# Substitutions in an antibody Fv modelled against CutA

The starting design was a 233-residue antibody Fv that the calculation could not place with confidence on its target, the divalent cation tolerance protein CutA from Maritimibacter. All structures and outcomes described here came from prediction, and none was measured in a lab.

Target sequence: MTDAVEVQITYPDEAAAHGAAAMLVEARLIACGQVGRVTSVYTWEGAVEDEPEWLLTAKTLHAALPALAERVRASHPYDVPQITALPVAWSTPDYLAWIAESVDA

Starting design: VH: QVHLEESGGGLVKPGGSLRLSCVASGFTFSKKGMSWIRQAPGKGLEWLSYINKLGNRTSNADSMKGRFTISRDNARSSLYLQVHSLRVEDTAVYYCARYDRHGKQGALYLDHWGQGTLVTVSS VL: QSALTQPPSASGTPGQRVTISCSGSSSIVGSRKLHWYQQLPGTAPKLLIYSDFFRASGVPDRFSGSRSGTSASLAISGLRSEDEADYYCAAEDKRRSRFVFGTGTKVTVL

Predicted structure:
């Protein structure tokens, strides 16, 4: 089990997701982020919704999660944004070292 | 280009009724929730009613008190406000507006407005 | 009485910075994102700022939103004569299934 985590954060548009990735990298809260378009499917007011969103997938350290979550909540356009972390069970040693070097925990 | 066009306003006596219409173009009407908002002369904006994209859920301001009914016809890209038992204080410009929101936890905001239709209630 | 309160007016000369506050209960302002609308004289409102900070498409960056506790603010830097308008904050009140507009602020350019 590594100290690294992958964090998933959804945004309503591409500009918001890209801006968040840049802000979080610059703040040294994440090592990197990938932005991809997803379709979110969920029930709202009795109807199944099928809407585009942009998923930011970020690499960081478990120790950085409180500061990361606080920064995302303060800047996110949603009332209750998705901020979910998945443990990185394994990665190459050089990649793990780069994550740790890039993040201020 | 998103366009919303209200119609059906005019001069009405107290106790009368009107049906306001809003025709939408430039977007998929059936994918967006809609609202009516009014503004009395020299006054601020007053939210009146919301209807979801399917038309099967609505919410209403207390000021409507069962006198106003919001509805929509997705086949005609049209939003309606049926207004009954009109009073002088209902004199206002009535706007239709489109909501945007992403995800179940997204904040709702009105991203596009029509030009408004004037309702004047006077004896 | 509106749940979102704004000063009735604000003014400045061209080039100055004008700030408009929006305050309300902690259950709305403290827990909900706020939006800002501009209404030029004789026209319909238009969206300026959504979700506290984000500018709507085509809105110049001299308009900005901010938040502190139970208060939110709209700032207009580099004030121009075309900014003379009424400005409204707004928020969803999910508990009451309502949308609420602030009381409005008339901005005058001197």
């Amino acid at each position: 089990m590594t100290d690294a985590v992958e964090v998933q954060i959804t945004y309503p548009d591409e500009a918001a997701a890209h801006g968040a990735a840049a802000m979080l990298v610059e703040a040294r809260l994440i090592a990197c982020g990938q932005v991809g378009r997803v379709t979110s499917v969920y029930t709202w007011e009795g109807a199944v919704e099928d809407e585009p969103e942009w998923l930011l997938t970020a690499k960081t350290l478990h120790a950085a999660l409180p500061a990361l979550a606080e920064r995302v909540r303060a800047s996110h356009p949603y009332d209750v944004p998705q901020i979910t972390a998945l443990p990185v069970a394994w990665s190459t040693p050089d990649y793990l070292a780069w994550i740790a070097e890039s993040v201020d925990a | 280009q998103v366009h919303l066009e209200e119609s059906g306003g005019g001069l009405v006596k107290p106790g009368g009724s009107l049906r306001l219409s809003c025709v939408a173009s430039g977007f998929t009407f059936s994918k967006k929730g809609m609202s009516w908002i009014r503004q009395a002369p020299g006054k601020g904006l007053e939210w009146l009613s919301y209807i979801n994209k399917l038309g099967n859920r609505t919410s209403n301001a207390d000021s409507m008190k069962g006198r106003f009914t919001i509805s929509r016809d997705n086949a005609r890209s049209s939003l309606y406000l049926q207004v009954h038992s009109l009073r002088v204080e209902d004199t206002a410009v009535y706007y239709c507006a489109r909501y945007d929101r992403h995800g179940k936890q997204g904040a709702l905001y009105l991203d596009h407005w029509g030009q408004g239709t004037l309702v004047t209630v006077s004896s | 009485q509106s749940a979102l309160t704004q000063p009735p007016s604000a003014s400045g000369t061209p080039g100055q910075r004008v700030t408009i506050s929006c305050s309300g209960s902690s259950s709305i302002v403290g827990s909900r994102k706020l939006h800002w609308y501009q209404q030029l004289p004789g026209t319909a409102p238009k969206l300026l700022i959504y979700s506290d900070f984000f500018r709507a498409s085509g809105v110049p960056d001299r308009f900005s939103g901010s938040r502190s506790g139970t208060s939110a603010s709209l700032a207009i830097s580099g004030l121009r004569s075309e900014d003379e308008a009424d400005y409204y904050c707004a928020a969803e009140d999910k508990r009451r299934s309502r949308f609420v507009f602030g009381t409005g602020t008339k901005v005058t350019v001197l």

Binder residues carry the prefix VH or VL, and the others belong to CutA. Numbering is sequential along each chain and follows no antibody scheme. Each round was built on, and compared with, the incumbent, the best design up to that point.

## Round 1: VL Y50L and VL F54V

Framework residue VL Tyr50 and VL Phe54 in CDR-L2, neither with assignable contacts, gave way to smaller aliphatic residues. The calculation was essentially indifferent, and the starting design remained the incumbent. The variant's placement was also uncertain, so the round said little about either ring.

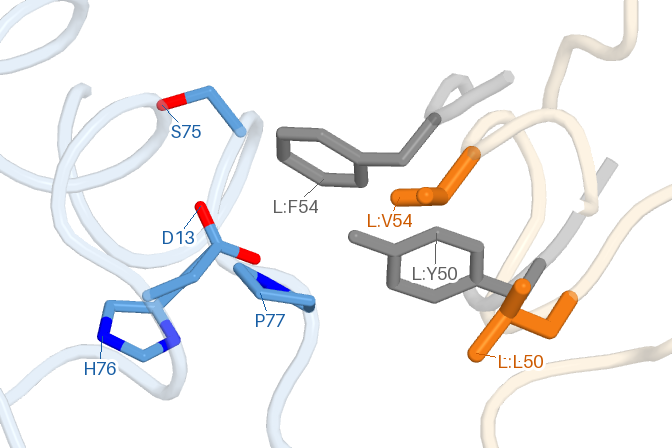
VL F54V and VL Y50L are shown with CutA Asp13, Ser75, His76 and Pro77, with old side chains in gray, new ones in orange and target residues in blue. Here and below, any dashes link polar atoms that lie close in one sampled model; only those that persist from model to model count as bonds in the text.

## Round 2: VH R101K and VL F54D

VH Arg101 in CDR-H3 became lysine, keeping its charge, while VL Phe54 became an acidic aspartate. Neither had a reliable partner beforehand. The pair was disfavored by the calculation. With the complex still undefined, no contacts could explain why.

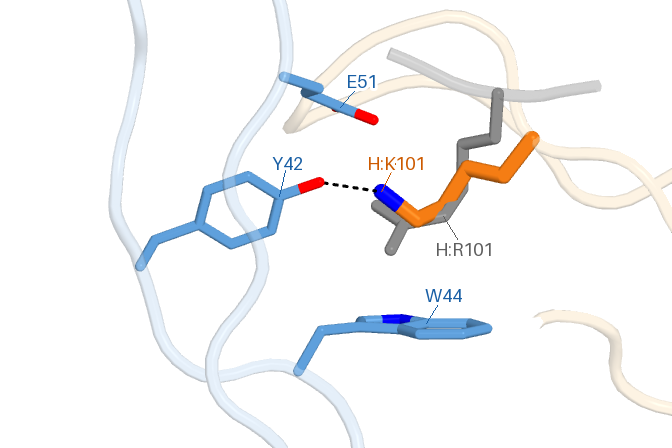
VH R101K is shown with CutA Tyr42, Trp44 and Glu51.

## Round 3: VH Y50G and VL Y50I

VH Tyr50 in CDR-H2 lost its side chain, and VL Tyr50 became isoleucine. What either tyrosine touched was unknown. These substitutions were expected to reduce affinity, but the Fv again had no dependable position from which to infer a cause.

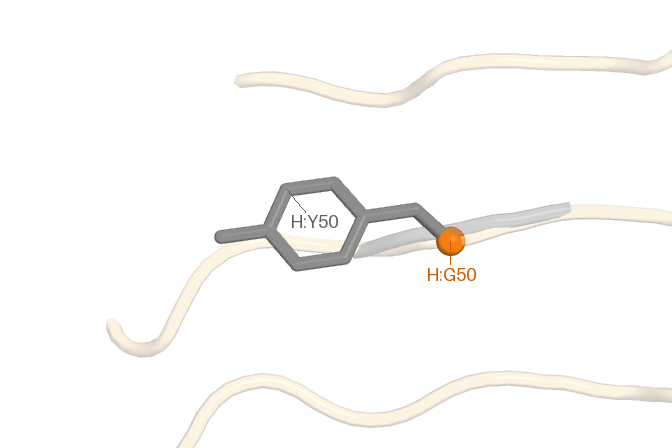
VH Y50G is shown with the old binder laid onto the new pose and no target residue near enough to draw.

## Round 4: VH H102K and VH K104S

In CDR-H3, VH His102 became lysine and VH Lys104 became serine, with no trustworthy contacts for either original residue. The calculation favored the pair, and this design became the incumbent.

An interface could now be described. VH Ser104 lay against Tyr42, hydrogen-bonded to Glu53, and used its backbone to bond to Glu51 and Glu53. VH Lys102 just grazed Pro12 and Tyr78. A small polar residue may have let the loop approach the target's strands, although the two substitutions were not tested separately.

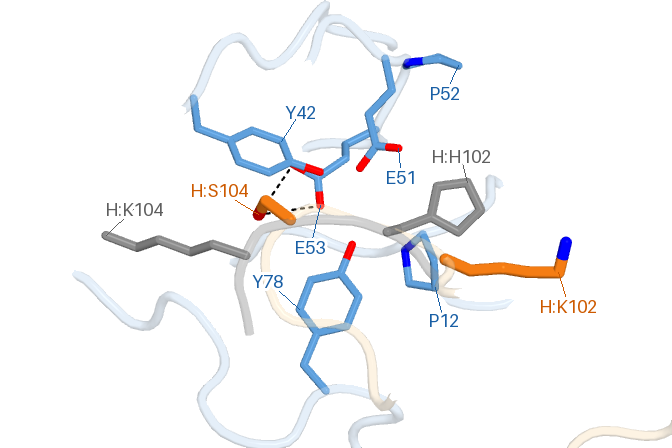
VH K104S and VH H102K are shown with CutA Pro12, Tyr42, Glu51, Pro52, Glu53 and Tyr78.

## Round 5: VH R57I and VH Q105G

VH Arg57 in CDR-H2 had rested against Glu45. VH Gln105 in CDR-H3 had leaned on Tyr78 and Val80 while sharing a backbone hydrogen bond with Asp79. Changing them to isoleucine and glycine was expected to enhance affinity, and both were carried forward.

VH Ile57 still met Glu45, and VH Gly105 paired its backbone with those of Asp79 and Val80. VH Gly103 gained a backbone bond to Tyr42, VL Lys33 bonded to the Arg73 backbone, and VL Phe53 reached Ala74, though VH Ser104 lost its backbone bond to Glu51. Glycine plausibly allowed a closer main-chain fit, but the isoleucine may also have contributed.

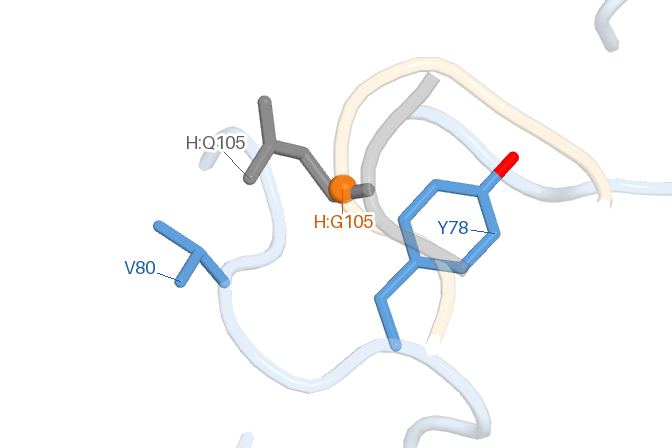
VH Q105G is shown with CutA Tyr78 and Val80.

## Round 6: VH N56Q and VH R101Y

VH Asn56, which only brushed Glu45, was lengthened to glutamine, and VH Arg101, which lay against Trp44, became tyrosine. The variant was disfavored and set aside.

VH Gln56 had no stable contact. VH Tyr101 kept the packing against Trp44 and added a hydrogen bond to it, but VH Ser104 lost its backbone bond to Glu53. The stiffer ring may have disturbed the neighboring part of the loop.

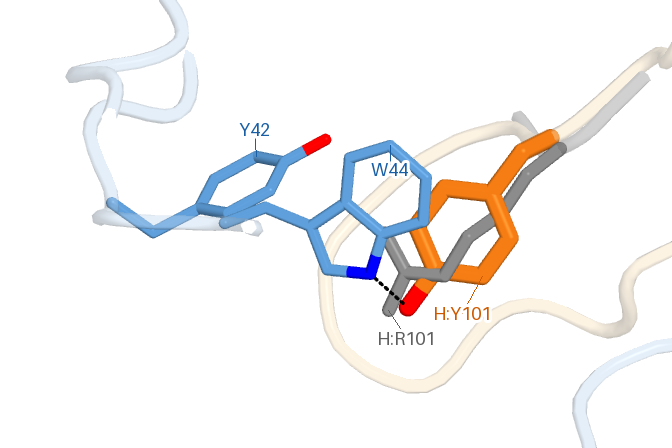
VH R101Y is shown with CutA Tyr42 and Trp44.

## Round 7: VH N52Y and VH G103N

Tyrosine replaced VH Asn52, which had hydrogen-bonded to the Glu45 backbone. Asparagine replaced VH Gly103, whose own backbone had bonded to Tyr42 and Glu51. Predicted affinity fell, so the incumbent stayed.

VH Tyr52 met Trp44 and Ala47 and bonded to Glu49, while VH Asn103 settled against Glu53 and Tyr78. VL Ser97 gained a bond to Glu45, but VH Tyr50 lost both its bond and its packing there. The new contacts apparently did not repay the loss of the original hydrogen bonds.

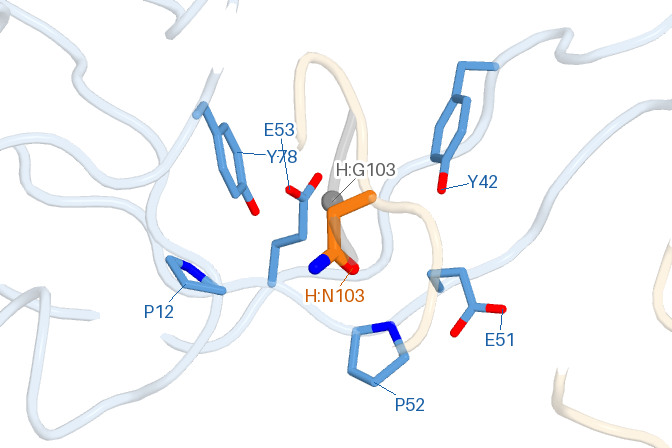
VH G103N is shown with CutA Pro12, Tyr42, Glu51, Pro52, Glu53 and Tyr78.

## Round 8: VH G105H and VH A107S

VH Gly105, the backbone partner of Asp79 and Val80, became histidine. VH Ala107, in light contact with Pro77, Tyr78 and Asp79, became serine. The calculation disfavored this combination.

VH His105 behaved like the earlier glutamine, covering Tyr78 and Val80 but keeping the backbone bond only with Asp79. VH Ser107 skimmed Asp79, and VL Lys33 lost its bond to Arg73. New hydrogen bonds from VH Arg101 to Tyr42 and VL Ser97 to Glu45, and a salt bridge from VL Arg96 to Asp79, did not compensate. This suggested that backbone pairing mattered more than side-chain packing at VH position 105.

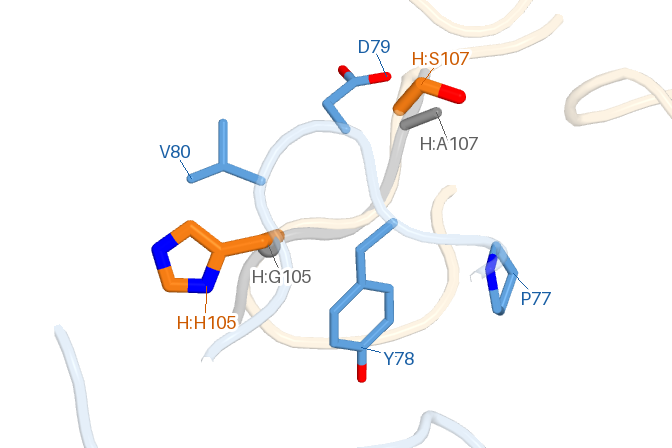
VH G105H and VH A107S are shown with CutA Pro77, Tyr78, Asp79 and Val80.

## Round 9: VL S31L and VL F53I

VL Ser31 in CDR-L1, at the fringe of Asp79, became leucine. VL Phe53 in CDR-L2, which sat on the helical residues Ala74 and Ser75, became isoleucine. Favored by the calculation, the variant took over as incumbent.

VL Leu31 remained marginal, and VL Ile53 kept only Ser75. Next door, VL Phe54 gained packing against Ser75 and His76, while VL Lys33 lost its packing against Pro77. A smaller neighbor may have given VL Phe54 room to settle, though an effect of the leucine could not be excluded.

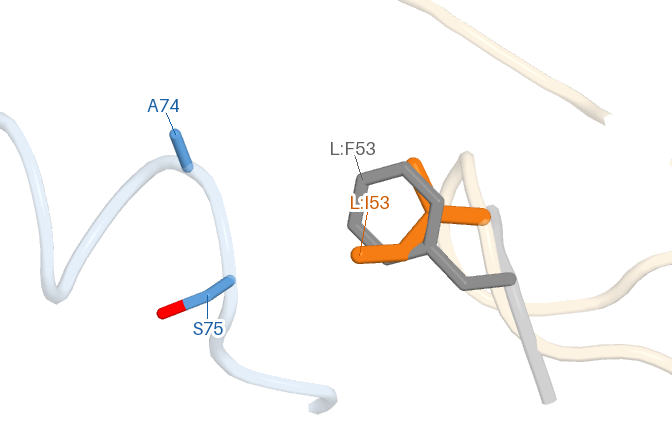
VL F53I is shown with CutA Ala74 and Ser75.

## Round 10: VL R32N and VL F54I

VL Arg32 had made only glancing contact with Asp79, whereas VL Phe54 had spanned Ser75, His76 and Pro77. Substituting asparagine and isoleucine was expected to reduce affinity, and neither was kept.

VL Asn32 still only grazed Asp79, and VL Ile54 reached Pro77 alone. VL Lys94 gained packing and a salt bridge with Asp79. A likely cost was that a short, branched side chain could not cover the surface as the broad ring had.

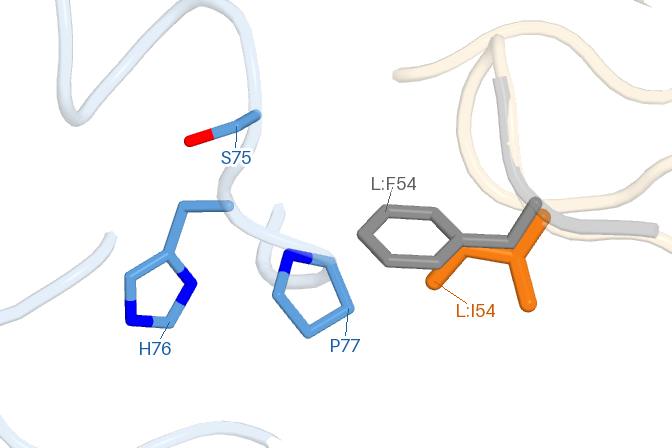
VL F54I is shown with CutA Ser75, His76 and Pro77.

## Round 11: VL F54G and VL E92S

Glycine removed the VL Phe54 ring from Ser75, His76 and Pro77. Serine replaced VL Glu92 in CDR-L3, whose negative charge had sat close to that of Asp79. The calculation strongly disfavored the result.

VL Gly54 had no lasting contact, and VL Ile53 came away from Ser75. VL Ser92 brushed Asp79, VL Arg32 formed a salt bridge with it, and VL Lys33 shifted its packing from Asp79 to Pro77. Any relief of charge repulsion was probably outweighed by the lost CDR-L2 packing.

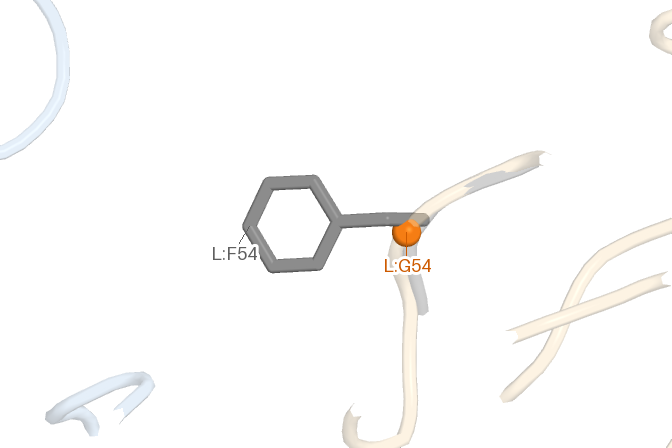
VL F54G is shown with the old binder laid onto the new pose and no target residue within drawing range.

## Round 12: VH G103R and VH G105K

Through their backbones, VH Gly103 had bonded to Tyr42 and Glu51, and VH Gly105 to Asp79 and Val80. Both received long, positively charged side chains. Expected affinity dropped, leaving the incumbent in place.

VH Arg103 lay on Trp44, and VH Lys105 met Tyr42 and Tyr78 and formed a salt bridge with Glu53. VH Ser104 moved from Tyr42 to Trp44, with which VH Leu108 lost contact. The loop seemed to have shifted, and matching the acidic surface apparently could not replace its backbone bonds.

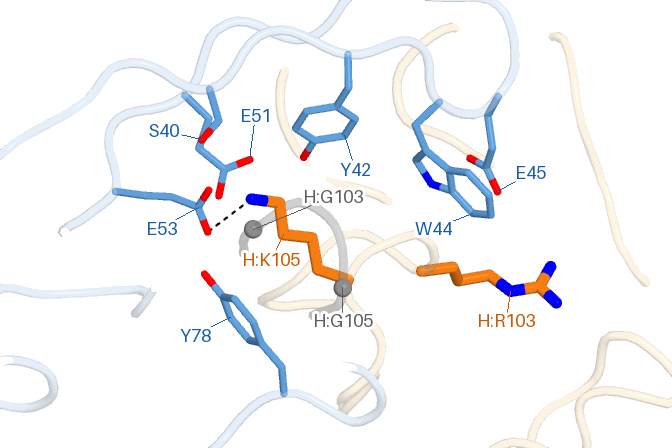
VH G105K and VH G103R are shown with CutA residues including Tyr42, Trp44, Glu51, Glu53 and Tyr78.

## Round 13: VH G33A and VH D100Y

VH Gly33 in CDR-H1 became alanine, and VH Asp100 in CDR-H3 became tyrosine. Neither had touched CutA consistently. Together the substitutions were expected to enhance affinity, and both entered the incumbent.

VH Ala33 stayed off the target, VH Tyr100 just reached Pro12, and VL Arg32 gained a salt bridge with Asp79. Direct contacts explained little. Better support for the loops, or less negative charge near an acidic target, might have helped.

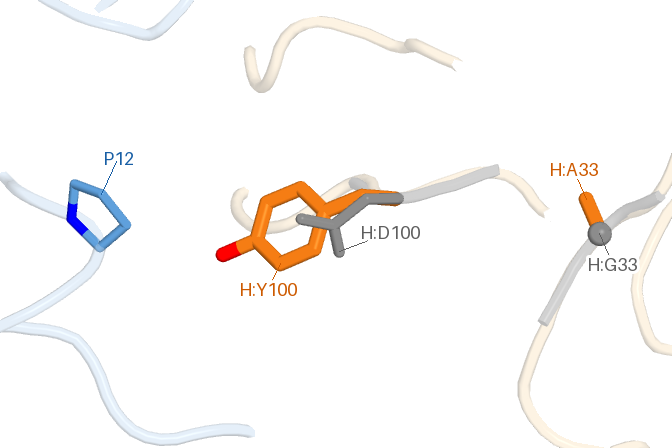
VH D100Y and VH G33A are shown with CutA Pro12.

## Round 14: VH R101L and VH G103Y

Leucine replaced VH Arg101, a packing partner of Trp44, and tyrosine replaced VH Gly103, with its backbone bonds to Tyr42 and Glu51. This pair was heavily disfavored by the calculation.

VH Leu101 only skimmed Trp44 and Glu51. VH Tyr103 pressed against Tyr42 and Trp44 but lacked the glycine's bonds. VH Asn52 and VH Lys102 also lost their bonds to the backbones of Glu45 and Pro12, respectively. Although VH Lys102 gained packing with Tyr78 and VL Arg96 with Trp44, the bulky ring probably upset the loop's fit, and the leucine may have added to the cost.

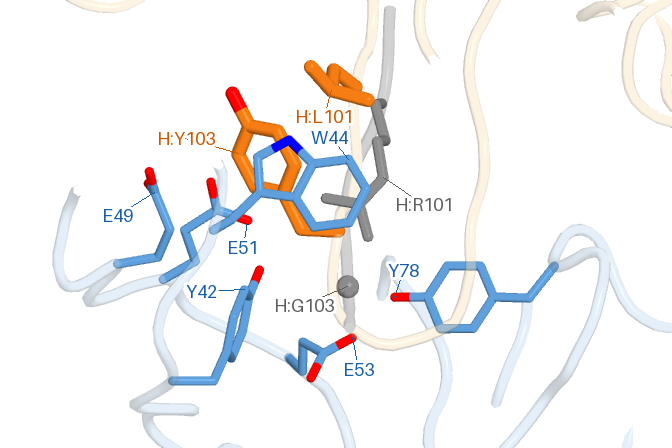
VH G103Y and VH R101L are shown with CutA Tyr42, Trp44, Glu49, Glu51, Glu53 and Tyr78.

## Round 15: VH Y100L and VH G103S

VH Tyr100, in faint contact with Pro12, became leucine, and VH Gly103, bonded to Tyr42 and Glu51, became serine. A large reduction in affinity was expected, and the variant was dropped.

VH Leu100 made no steady contact. VH Ser103 lay against Tyr42 and Tyr78 without the backbone bonds. VH Lys102 traded its Pro12 bond and Glu51 packing for contact with Tyr78, and VL Arg96 reached Trp44. Even a small side chain appeared to disturb VH position 103, although losing the tyrosine may have mattered too.

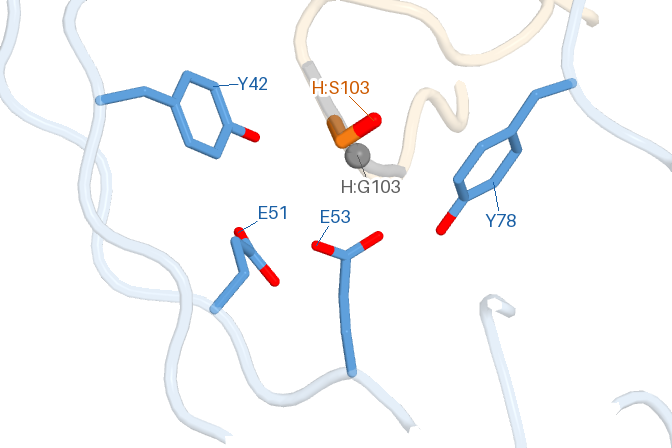
VH G103S is shown with CutA Tyr42, Glu51, Glu53 and Tyr78.

## The resulting design

The best design came from round 13. It carried VH G33A, R57I, D100Y, H102K, K104S and Q105G, together with VL S31L and F53I. The calculation favored it over the start by a wide margin and modelled its interface with confidence.

Final design: VH: QVHLEESGGGLVKPGGSLRLSCVASGFTFSKKAMSWIRQAPGKGLEWLSYINKLGNITSNADSMKGRFTISRDNARSSLYLQVHSLRVEDTAVYYCARYYRKGSGGALYLDHWGQGTLVTVSS VL: QSALTQPPSASGTPGQRVTISCSGSSSIVGLRKLHWYQQLPGTAPKLLIYSDIFRASGVPDRFSGSRSGTSASLAISGLRSEDEADYYCAAEDKRRSRFVFGTGTKVTVL

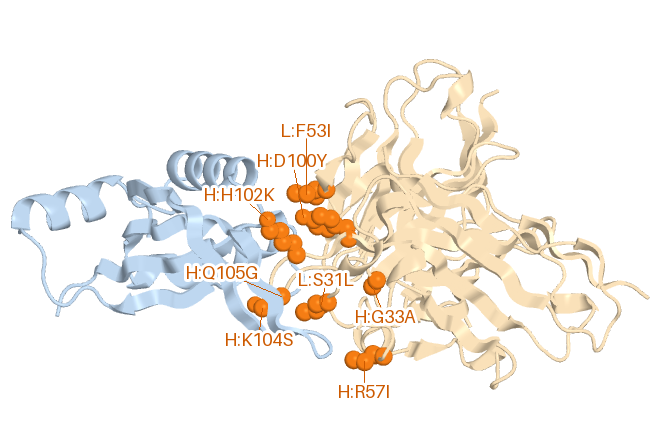
The whole final complex is shown with CutA in pale blue, the Fv in pale orange and the side chains that differ from the start as orange spheres.

## What the predictions favored against CutA

Above all, the predictions favored a CDR-H3 with small residues that brought its backbone to the target. VH Gly103 bonded to Tyr42 and Glu51, VH Ser104 sat against Tyr42, and VH Gly105 paired with Asp79 and Val80. Long basic side chains stood beside them, with VH Arg101 on Trp44 and VH Lys102 bonding to the Pro12 and Pro52 backbones.

Around Ser75, His76 and Pro77, they favored hydrophobic cover from VL Ile53 and the aromatic VL Phe54. Polar groups completed that patch: VL Lys33 bonded to the Arg73 and His76 backbones, VL Ser51 bonded to the Pro77 backbone, and VL Arg32 formed a salt bridge with Asp79. Elsewhere, Glu45 took hydrogen bonds from VH Tyr50, VH Asn52 and VL Ser97 and packing from VH Ile57, while VH Lys53 paired with Glu49.

Substitutions always came in pairs, so single-position preferences remained inferences. The recurring patterns argued against adding side chains at VH positions 103 and 105, replacing VH Arg101, or shrinking VL Phe54 once it was seated. Extra salt bridges and packing did not rescue variants that gave up the CDR-H3 backbone bonds or the CDR-L2 ring.